Binder design against a DUF365 domain-containing protein

The target is a DUF365 domain-containing protein, with the sequence: MSGEVAGVIFPVPKHLVDRLLVEKRNVFVKYVGRNGLSRLSIKHRVLFYASEASKEIVGEGTIAEIGLLTPREVLQKYGKQVFLNEIELGEYIHLQPNRDSSKKLLVLVLTKIKRYTKPKFFEKPISMSGLYLSKENYRKLLNQN

The starting design is a 64-residue minibinder: QVYVNYDDPFYPPPPDYKERLEYYIKIAKELGITGDYMLQIYNGNLVIFTEKEDGTYDYVIVKL

Folding the sequences together gives this model.
């Protein structure tokens, strides 16, 4: 039986995730595959997995807004709130051959952003497209000491 | 359909990604994997993710 979705885990390199957790940039963007992460909604949690071989989830935010915007629309609407700066976003657009400036990014505006005092350990491989997290599994993860 | 997860900002495609993709698709086919799936490299191994109807996923780790 599948559990009710409580959120998603995204792999992000630790230096980029620190912009969300420490530098208070609250707009996360990424390209998504065809599934588009359509089960995400406002109030769901976004957990950040440091995508080095640490196997650790280092913090979270709560979704306040969800959008699909081109890179230009993202910069126009959110500017410096985006965790990638304009140069980095430009590089991200061209990092892979199937990307271009006409493709829309998943945009997640986050609130209640927090760094965990102790990172949470997670052994399961996490797709770079993100891993839905059931309510039960979210609670288990939070209860780690 | 086959989706290769090089969309992540943290995973630049290798120079020979098309040749690698063809090889990984062949592996997935030999394993009998049908439907939509994603391919990733984790610690030098191929990981093939298949999404279930509930939005969770199964995975297979293939040593390369």
């Amino acid at each position: 039986m599948s559990g009710e979705v409580a959120g998603v885990i995204f792999p992000v390199p630790k230096h980029l995730v620190d912009r969300l957790l420490v530098e208070k940039r609250n707009v996360f963007v990424k390209y998504v595959g065809r599934n588009g992460l359509s089960r995400l909604s406002i109030k769901h949690r976004v957990l950040f997995y440091a995508s080095e071989a640490s196997k650790e989830i280092v913090g979270e935010g709560t979704i306040a807004e969800i959008g699909l915007l081109t890179p230009r629309e993202v910069l126009q609407k959110y500017g410096k709130q985006v965790f990638l700066n304009e140069i980095e976003l430009g590089e991200y657009i061209h990092l892979q051959p199937n990307r271009d400036s006409s493709k829309k990014l998943l945009v997640l505006v986050l609130t209640k952003i927090k760094r965990y005092t102790k990172p949470k350990f997670f052994e399961k491989p996490i797709s770079m497209s993100g891993l839905y997290l059931s309510k039960e599994n979210y609670r288990k993860l939070l209860n780690q000491n | 359909q086959v989706y290769v997860n090089y969309d992540d900002p943290f995973y630049p495609p290798p120079p020979d990604y098309k040749e690698r993709l063809e090889y990984y698709i062949k592996i997935a086919k030999e394993l009998g994997i049908t439907g939509d799936y994603m391919l990733q490299i984790y610690n030098g191994n191929l990981v093939i993710f298949t999404e279930k109807e509930d939005g969770t996923y199964d995975y297979v780790i293939v040593k390369l």

All structures and outcomes here come from computation, not from experiment.

The first candidate is Y3→K + Y11→M, in the binder's first strand and the following loop. The starting design has no reliable pose, so neither tyrosine has known partners. The predicted hold on the target stays about as it was. The candidate also fails to settle into a pose, and the starting design remains the current lead.

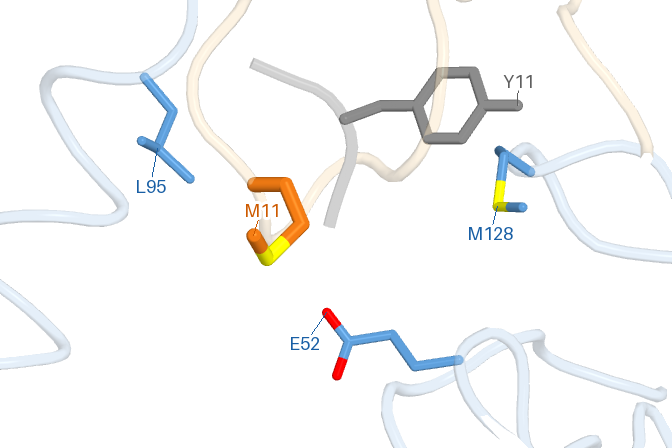
Y11→M near target E52, L95 and M128, with the old side chain gray, the new one orange and target residues blue. These views use one predicted model apiece and draw its polar contacts as dashes; a bond that most other predictions lack is treated as absent in the text.

Y42→W + T56→W changes the binder's second and fourth strands, where contacts are likewise undefined. The modelled interface is likely better, and this becomes the current lead. A pose emerges, with W42 against target Y49, P125 and I126, and W56 against target S2, V5, R39, Y132 and S134. The broad indole rings plausibly anchor the binder at separate patches, though their contributions cannot be separated.

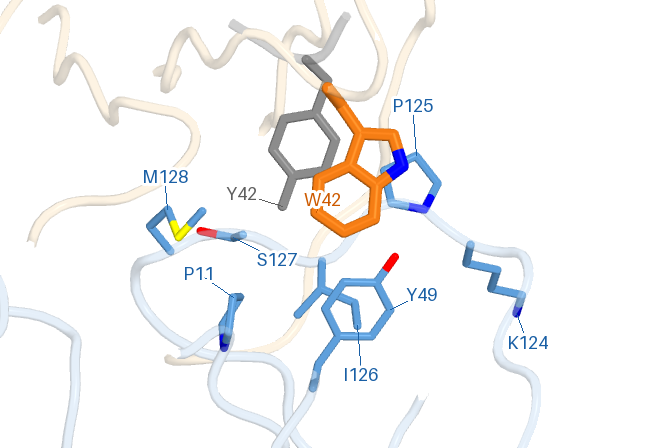
Y42→W with target P11, Y49 and K124 through M128.

D7→E + F49→Y alters a loop aspartate that grazes target S51 and M128, and a third-strand phenylalanine resting on target P125 and S127. The pair is predicted to destabilize binding and is dropped. The pose becomes unreliable again. An added hydroxyl may be awkward to bury beside the proline, but the longer acid could also be responsible.

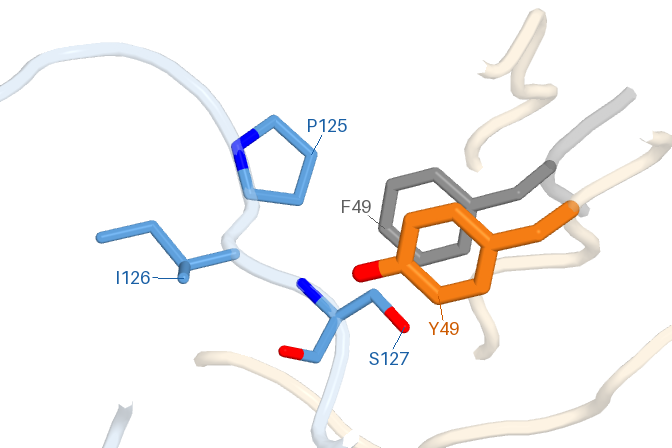
F49→Y with target P125, I126 and S127.

In M38→N + W56→M, the second-strand methionine only brushes target S127 and S129, while the tryptophan covers the patch around target V5 and Y132. These substitutions are expected to weaken binding and are not kept. N38 remains marginal, M56 trades the whole patch for target M1, and binder W42 loses target Y49 and I126. A flexible methionine probably cannot replace the wide, flat ring.

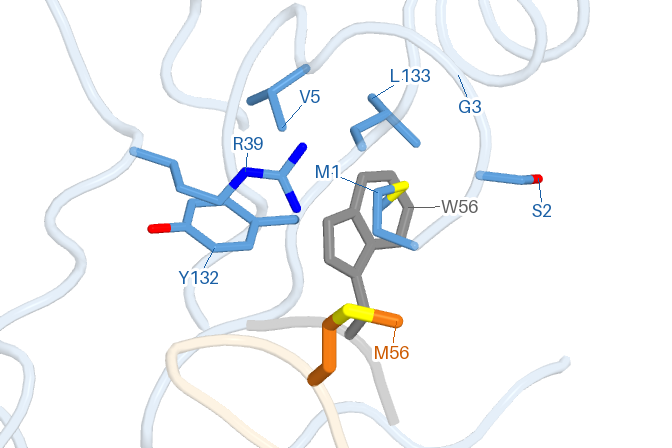
W56→M with target M1, S2, G3, V5, R39, Y132 and L133.

P13→V + N43→S replaces a loop proline lightly touching target L95 and Q96, and a loop asparagine hydrogen-bonded to target K55. In the model, this candidate seems to bind less strongly than the current lead, which stays. No dependable pose remains to interpret. Serine may be too short to reach the lysine, or valine may disturb the loop.

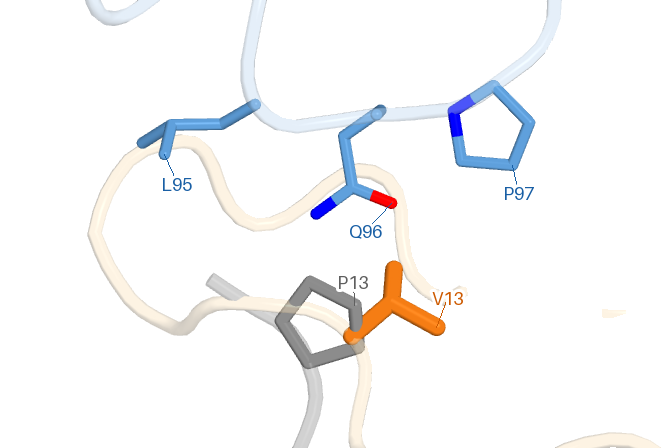
P13→V with target L95, Q96 and P97.

D7→S + G55→A changes two marginal residues, the aspartate by target S51 and M128 and a fourth-strand glycine by target N35 and Y132. Predicted affinity is essentially unchanged, and neither is adopted. S7 has no lasting partner, but A55 lies against target G130, L131 and Y132, with backbone hydrogen bonds to S129 and Y132. Binder W42 meanwhile loses target Y49 and I126, perhaps cancelling the gain.

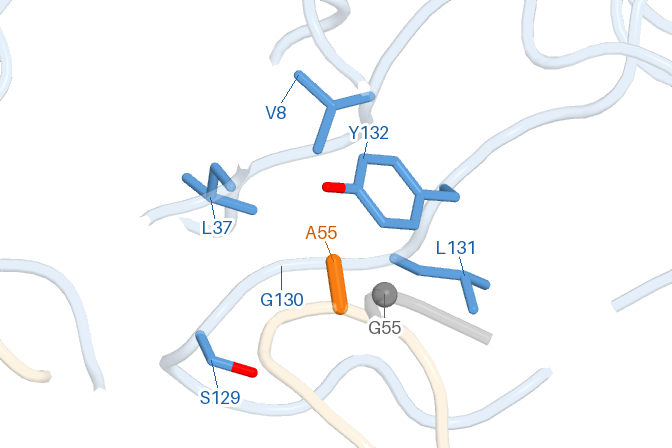
G55→A with target V8, L37 and S129 through Y132.

D8→E + F10→L falls in the loop after the binder's first strand. D8 leans on target P13, and F10 sits among target V12, P13, L16, F83 and Y92. The computed hold is looser, so the current lead stands. E8 hardly reaches the proline, and L10 meets only target L16 and L84. Leucine probably fills this hydrophobic pocket less well than a ring, although it is not tested alone.

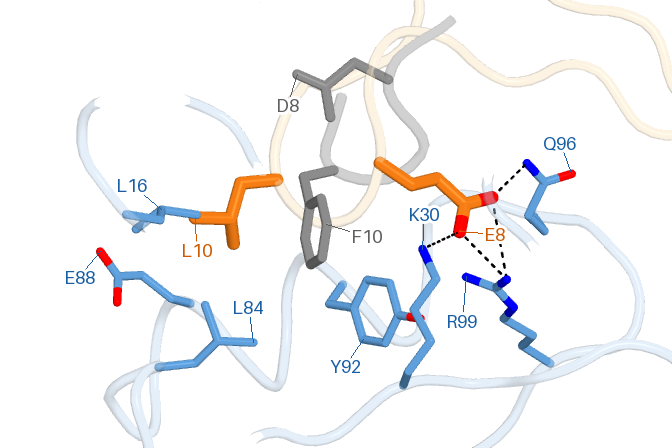
D8→E + F10→L with target L16, K30, L84, E88, Y92, Q96 and R99.

P9→Y + Y57→L replaces a loop proline lying on target M128 and a fourth-strand tyrosine skimming target G130. The predicted interface likely improves on the current lead, and both are carried forward. Y9 nestles among target L16, F28, K30, F83, L84 and Y92 and hydrogen-bonds to the V29 backbone, while L57 meets target L131. Binder F10 gives up part of the pocket, and D7 gains a salt bridge to target K30. Tyrosine seems suited to a greasy cavity with a polar backbone group within reach, though the leucine may share the credit.

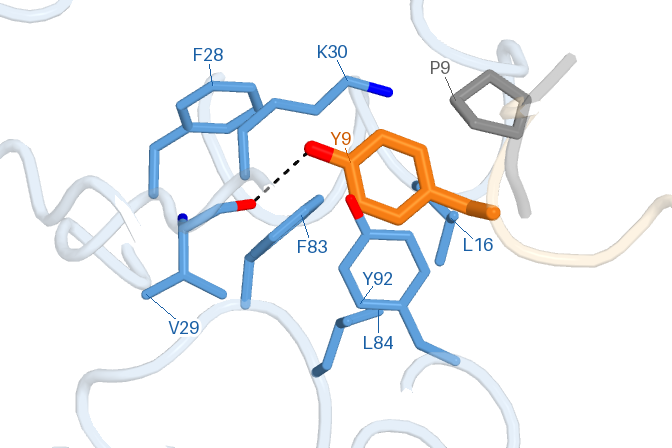
P9→Y with target L16, F28, V29, K30, F83, L84 and Y92, the old binder superimposed on the new pose.

N5→A + Y9→W changes that pocket tyrosine and a loop asparagine that touches target M128 and hydrogen-bonds to S127 and S129. The computed effect on binding is neutral, and the current lead is retained. A5 keeps only the methionine contact. W9 fills the same pocket, extends to target V12 and P13, and hydrogen-bonds to the P11 backbone instead, while binder D7 loses its salt bridge. The pocket apparently accepts either ring, with extra packing perhaps offsetting the lost polar contacts.

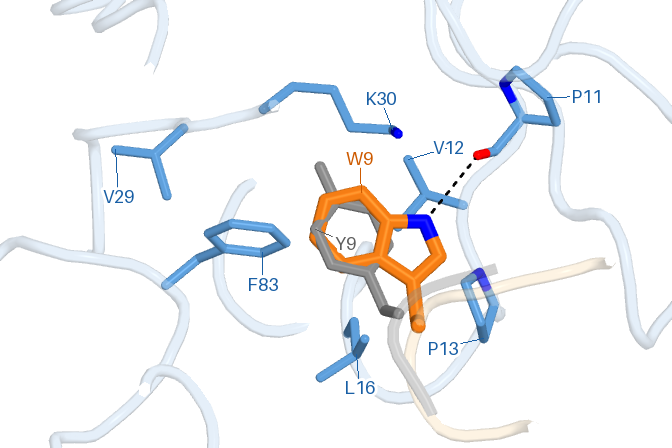
Y9→W with target P11, V12, P13, L16, V29, K30 and F83.

K26→E + E51→F involves a helix lysine with no persistent target contact and a third-strand glutamate just reaching target N35. The pair is expected to improve binding and becomes the current lead. E26 stays off the interface, while F51 lies against target R34, as aromatic rings often do with arginine. Binder D8 takes over the salt bridge to target K30 from D7. The ring is the more direct explanation, but an effect of the distant charge reversal cannot be excluded.

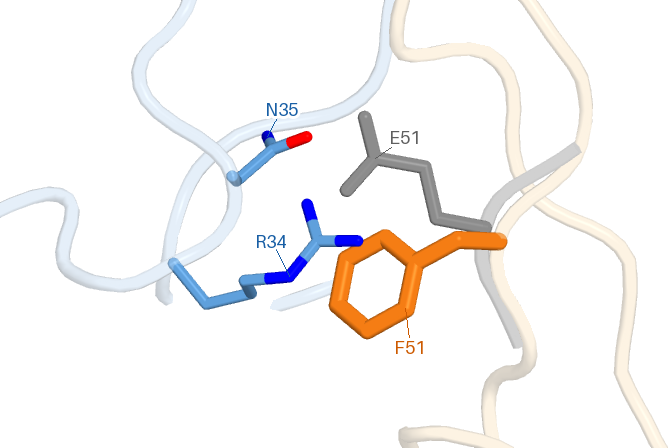
E51→F with target R34 and N35.

N5→S + W42→L shortens the asparagine bonded to target S127 and S129, and the tryptophan spanning target P11, Y49, P125, I126 and M128. This candidate is predicted to bind far less strongly and is discarded. S5 loses the hydrogen bonds, and L42 only skims target P125 and I126. Since alanine at binder position 5 is tolerated alongside W9, the missing indole is the likelier cause.

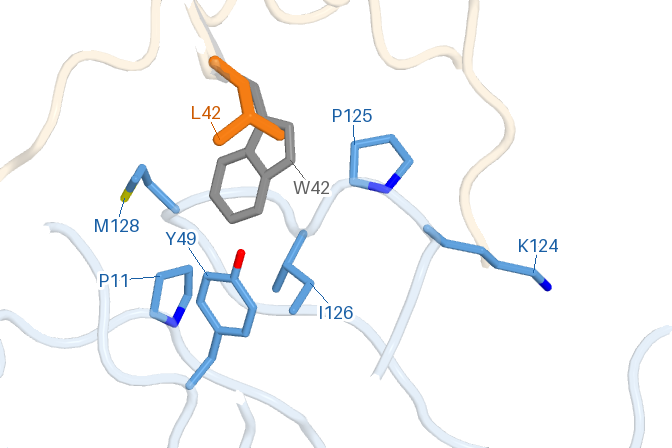
W42→L with target P11, Y49, K124, P125, I126 and M128.

F10→Y adds a hydroxyl to a ring that now touches target L16 and E88. Modelled affinity is about the same, so phenylalanine stays. Y10 moves in among target P13, L16, F28, K30, F83 and Y92 and hydrogen-bonds to the V29 backbone, while binder Y9 loses that very bond. The neighboring rings appear to compete for one site, making this an exchange with little net gain.

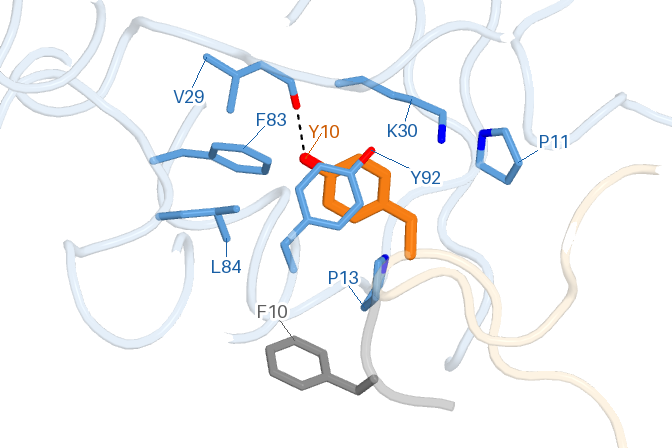
F10→Y with target P11, P13, V29, K30, F83, L84 and Y92, the old binder superimposed on the new pose.

P13→Q replaces the binder's loop proline, which has only a glancing contact with target L95. The predicted hold is tighter, making this the current lead. Q13 merely brushes target M128, so its own contacts do not explain the gain. The loop may instead be freer to reseat its rings: binder F10 gains target P13 and K30, and Y9 gains target L95 while losing its V29 hydrogen bond. Removing proline need not suffice, given the earlier candidate containing valine.

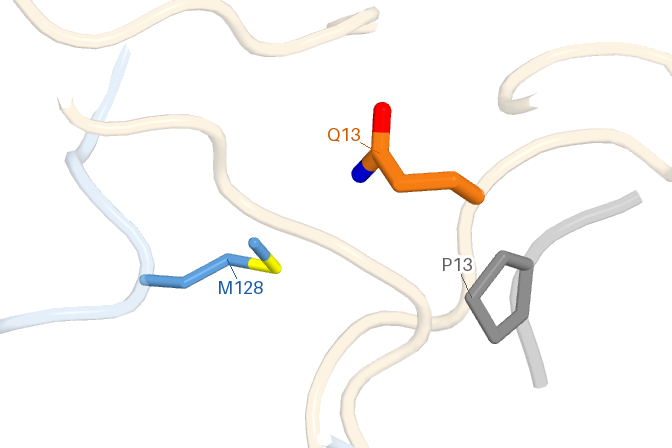
P13→Q with target M128, the old binder superimposed on the new pose.

D36→E + Y59→N alters a second-strand aspartate salt-bridged to target R34 and a fourth-strand tyrosine covering target K124 and P125. The modelled interface is likely worse, and the pair is set aside. E36 preserves the salt bridge, but N59 touches only the proline, and binder F10 loses target P13, L16 and L84. The lost aromatic cover over the lysine is a plausible cost.

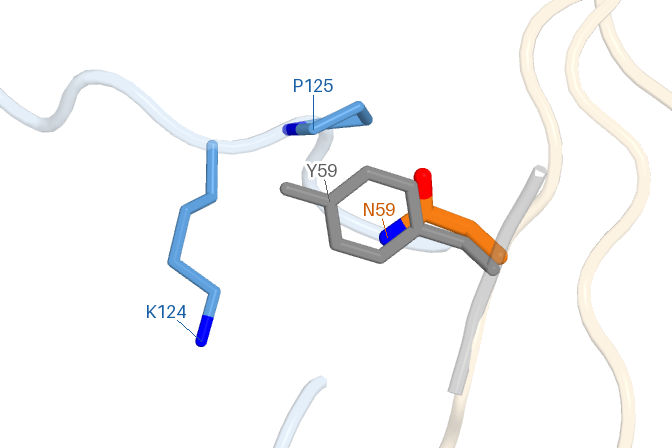
Y59→N with target K124 and P125.

D36→Q + Y59→D revisits the same salt bridge and tyrosine. It is computed to be strongly destabilizing for binding and is not kept. Q36 offers target R34 only a hydrogen bond, and D59 touches P125 without pairing with K124. The larger drop may reflect losing the salt bridge as well as the ring, or the cost of placing a charge against proline.

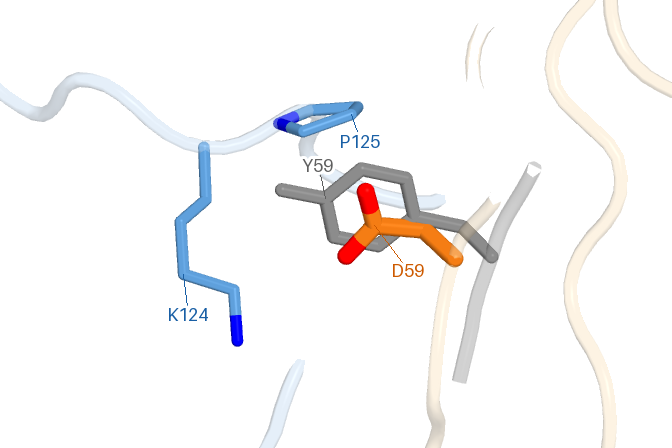
Y59→D with target K124 and P125.

Y6→F + V47→A trims a loop tyrosine lying on target Q96 and P97 and a third-strand valine on target P125. This is expected to weaken binding, and the current lead stands. F6 has no stable contact, and A47 scarcely reaches the proline. The hydroxyl may help seat the ring on a partly polar surface, and alanine probably leaves a gap; either could account for the loss.

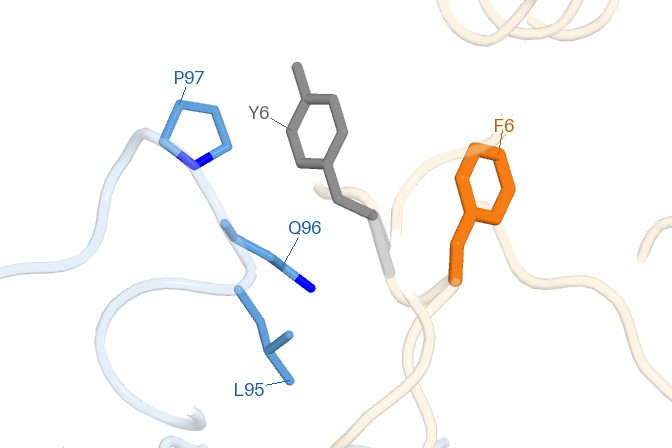
Y6→F with target L95, Q96 and P97.

Q13→R lengthens and charges the binder residue that brushes target M128. It seems from the model to bind less strongly, so glutamine stays. R13 reaches target P97, but binder Y9 loses target L95 and F10 loses target P13 and K30, the contacts that arrived with glutamine. This again suggests that position 13 matters through how the loop seats its rings.

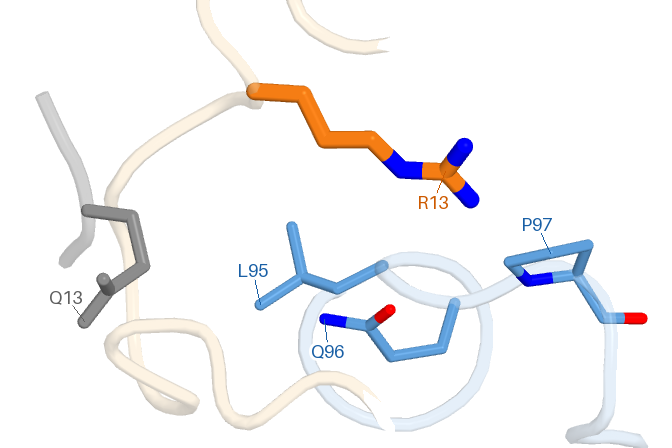
Q13→R with target L95, Q96 and P97, the old binder superimposed on the new pose.

The best design overall carries P9→Y + P13→Q + K26→E + Y42→W + E51→F + T56→W + Y57→L. It has a confidently modelled interface and is predicted to bind far better than the start.

Its sequence is: QVYVNYDDYFYPQPPDYKERLEYYIEIAKELGITGDYMLQIWNGNLVIFTFKEDGWLDYVIVKL

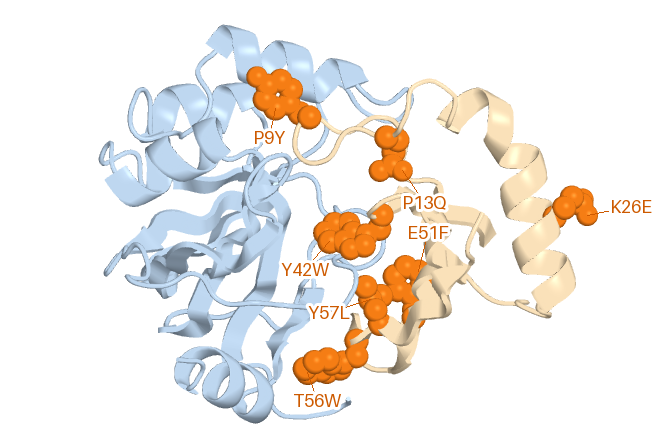
The final complex, with the target pale blue, the binder pale orange and side chains that differ from the start as orange spheres.

For this target, the predictions favor aromatic side chains on several patches. Binder positions 9 and 10 bring rings to the pocket around target L16, F83, L84 and Y92, with tyrosine or tryptophan at 9, phenylalanine or tyrosine at 10, and glutamine nearby at 13. Tryptophan is favored at 42, against target Y49 and I126, and at 56, against target V5 and Y132. Binder V47, F49, Y59 and I61 crowd around target P125, while Y6 covers target Q96 and P97 and L57 meets target L131.

The favored polar contacts pair binder acids with target bases: D8 with K30 and R99, D54 with R39, and D36 with R34, which also contacts binder F51. Binder N43 adds a hydrogen bond to target K55.

The predictions argue against arginine at binder position 13 and, on evidence from paired substitutions, against shrinking the rings at 10, 42, 56 or 59, neutralizing D36, or putting smaller or more polar side chains against target P125. They also suggest that a new contact helps little when it displaces an existing one.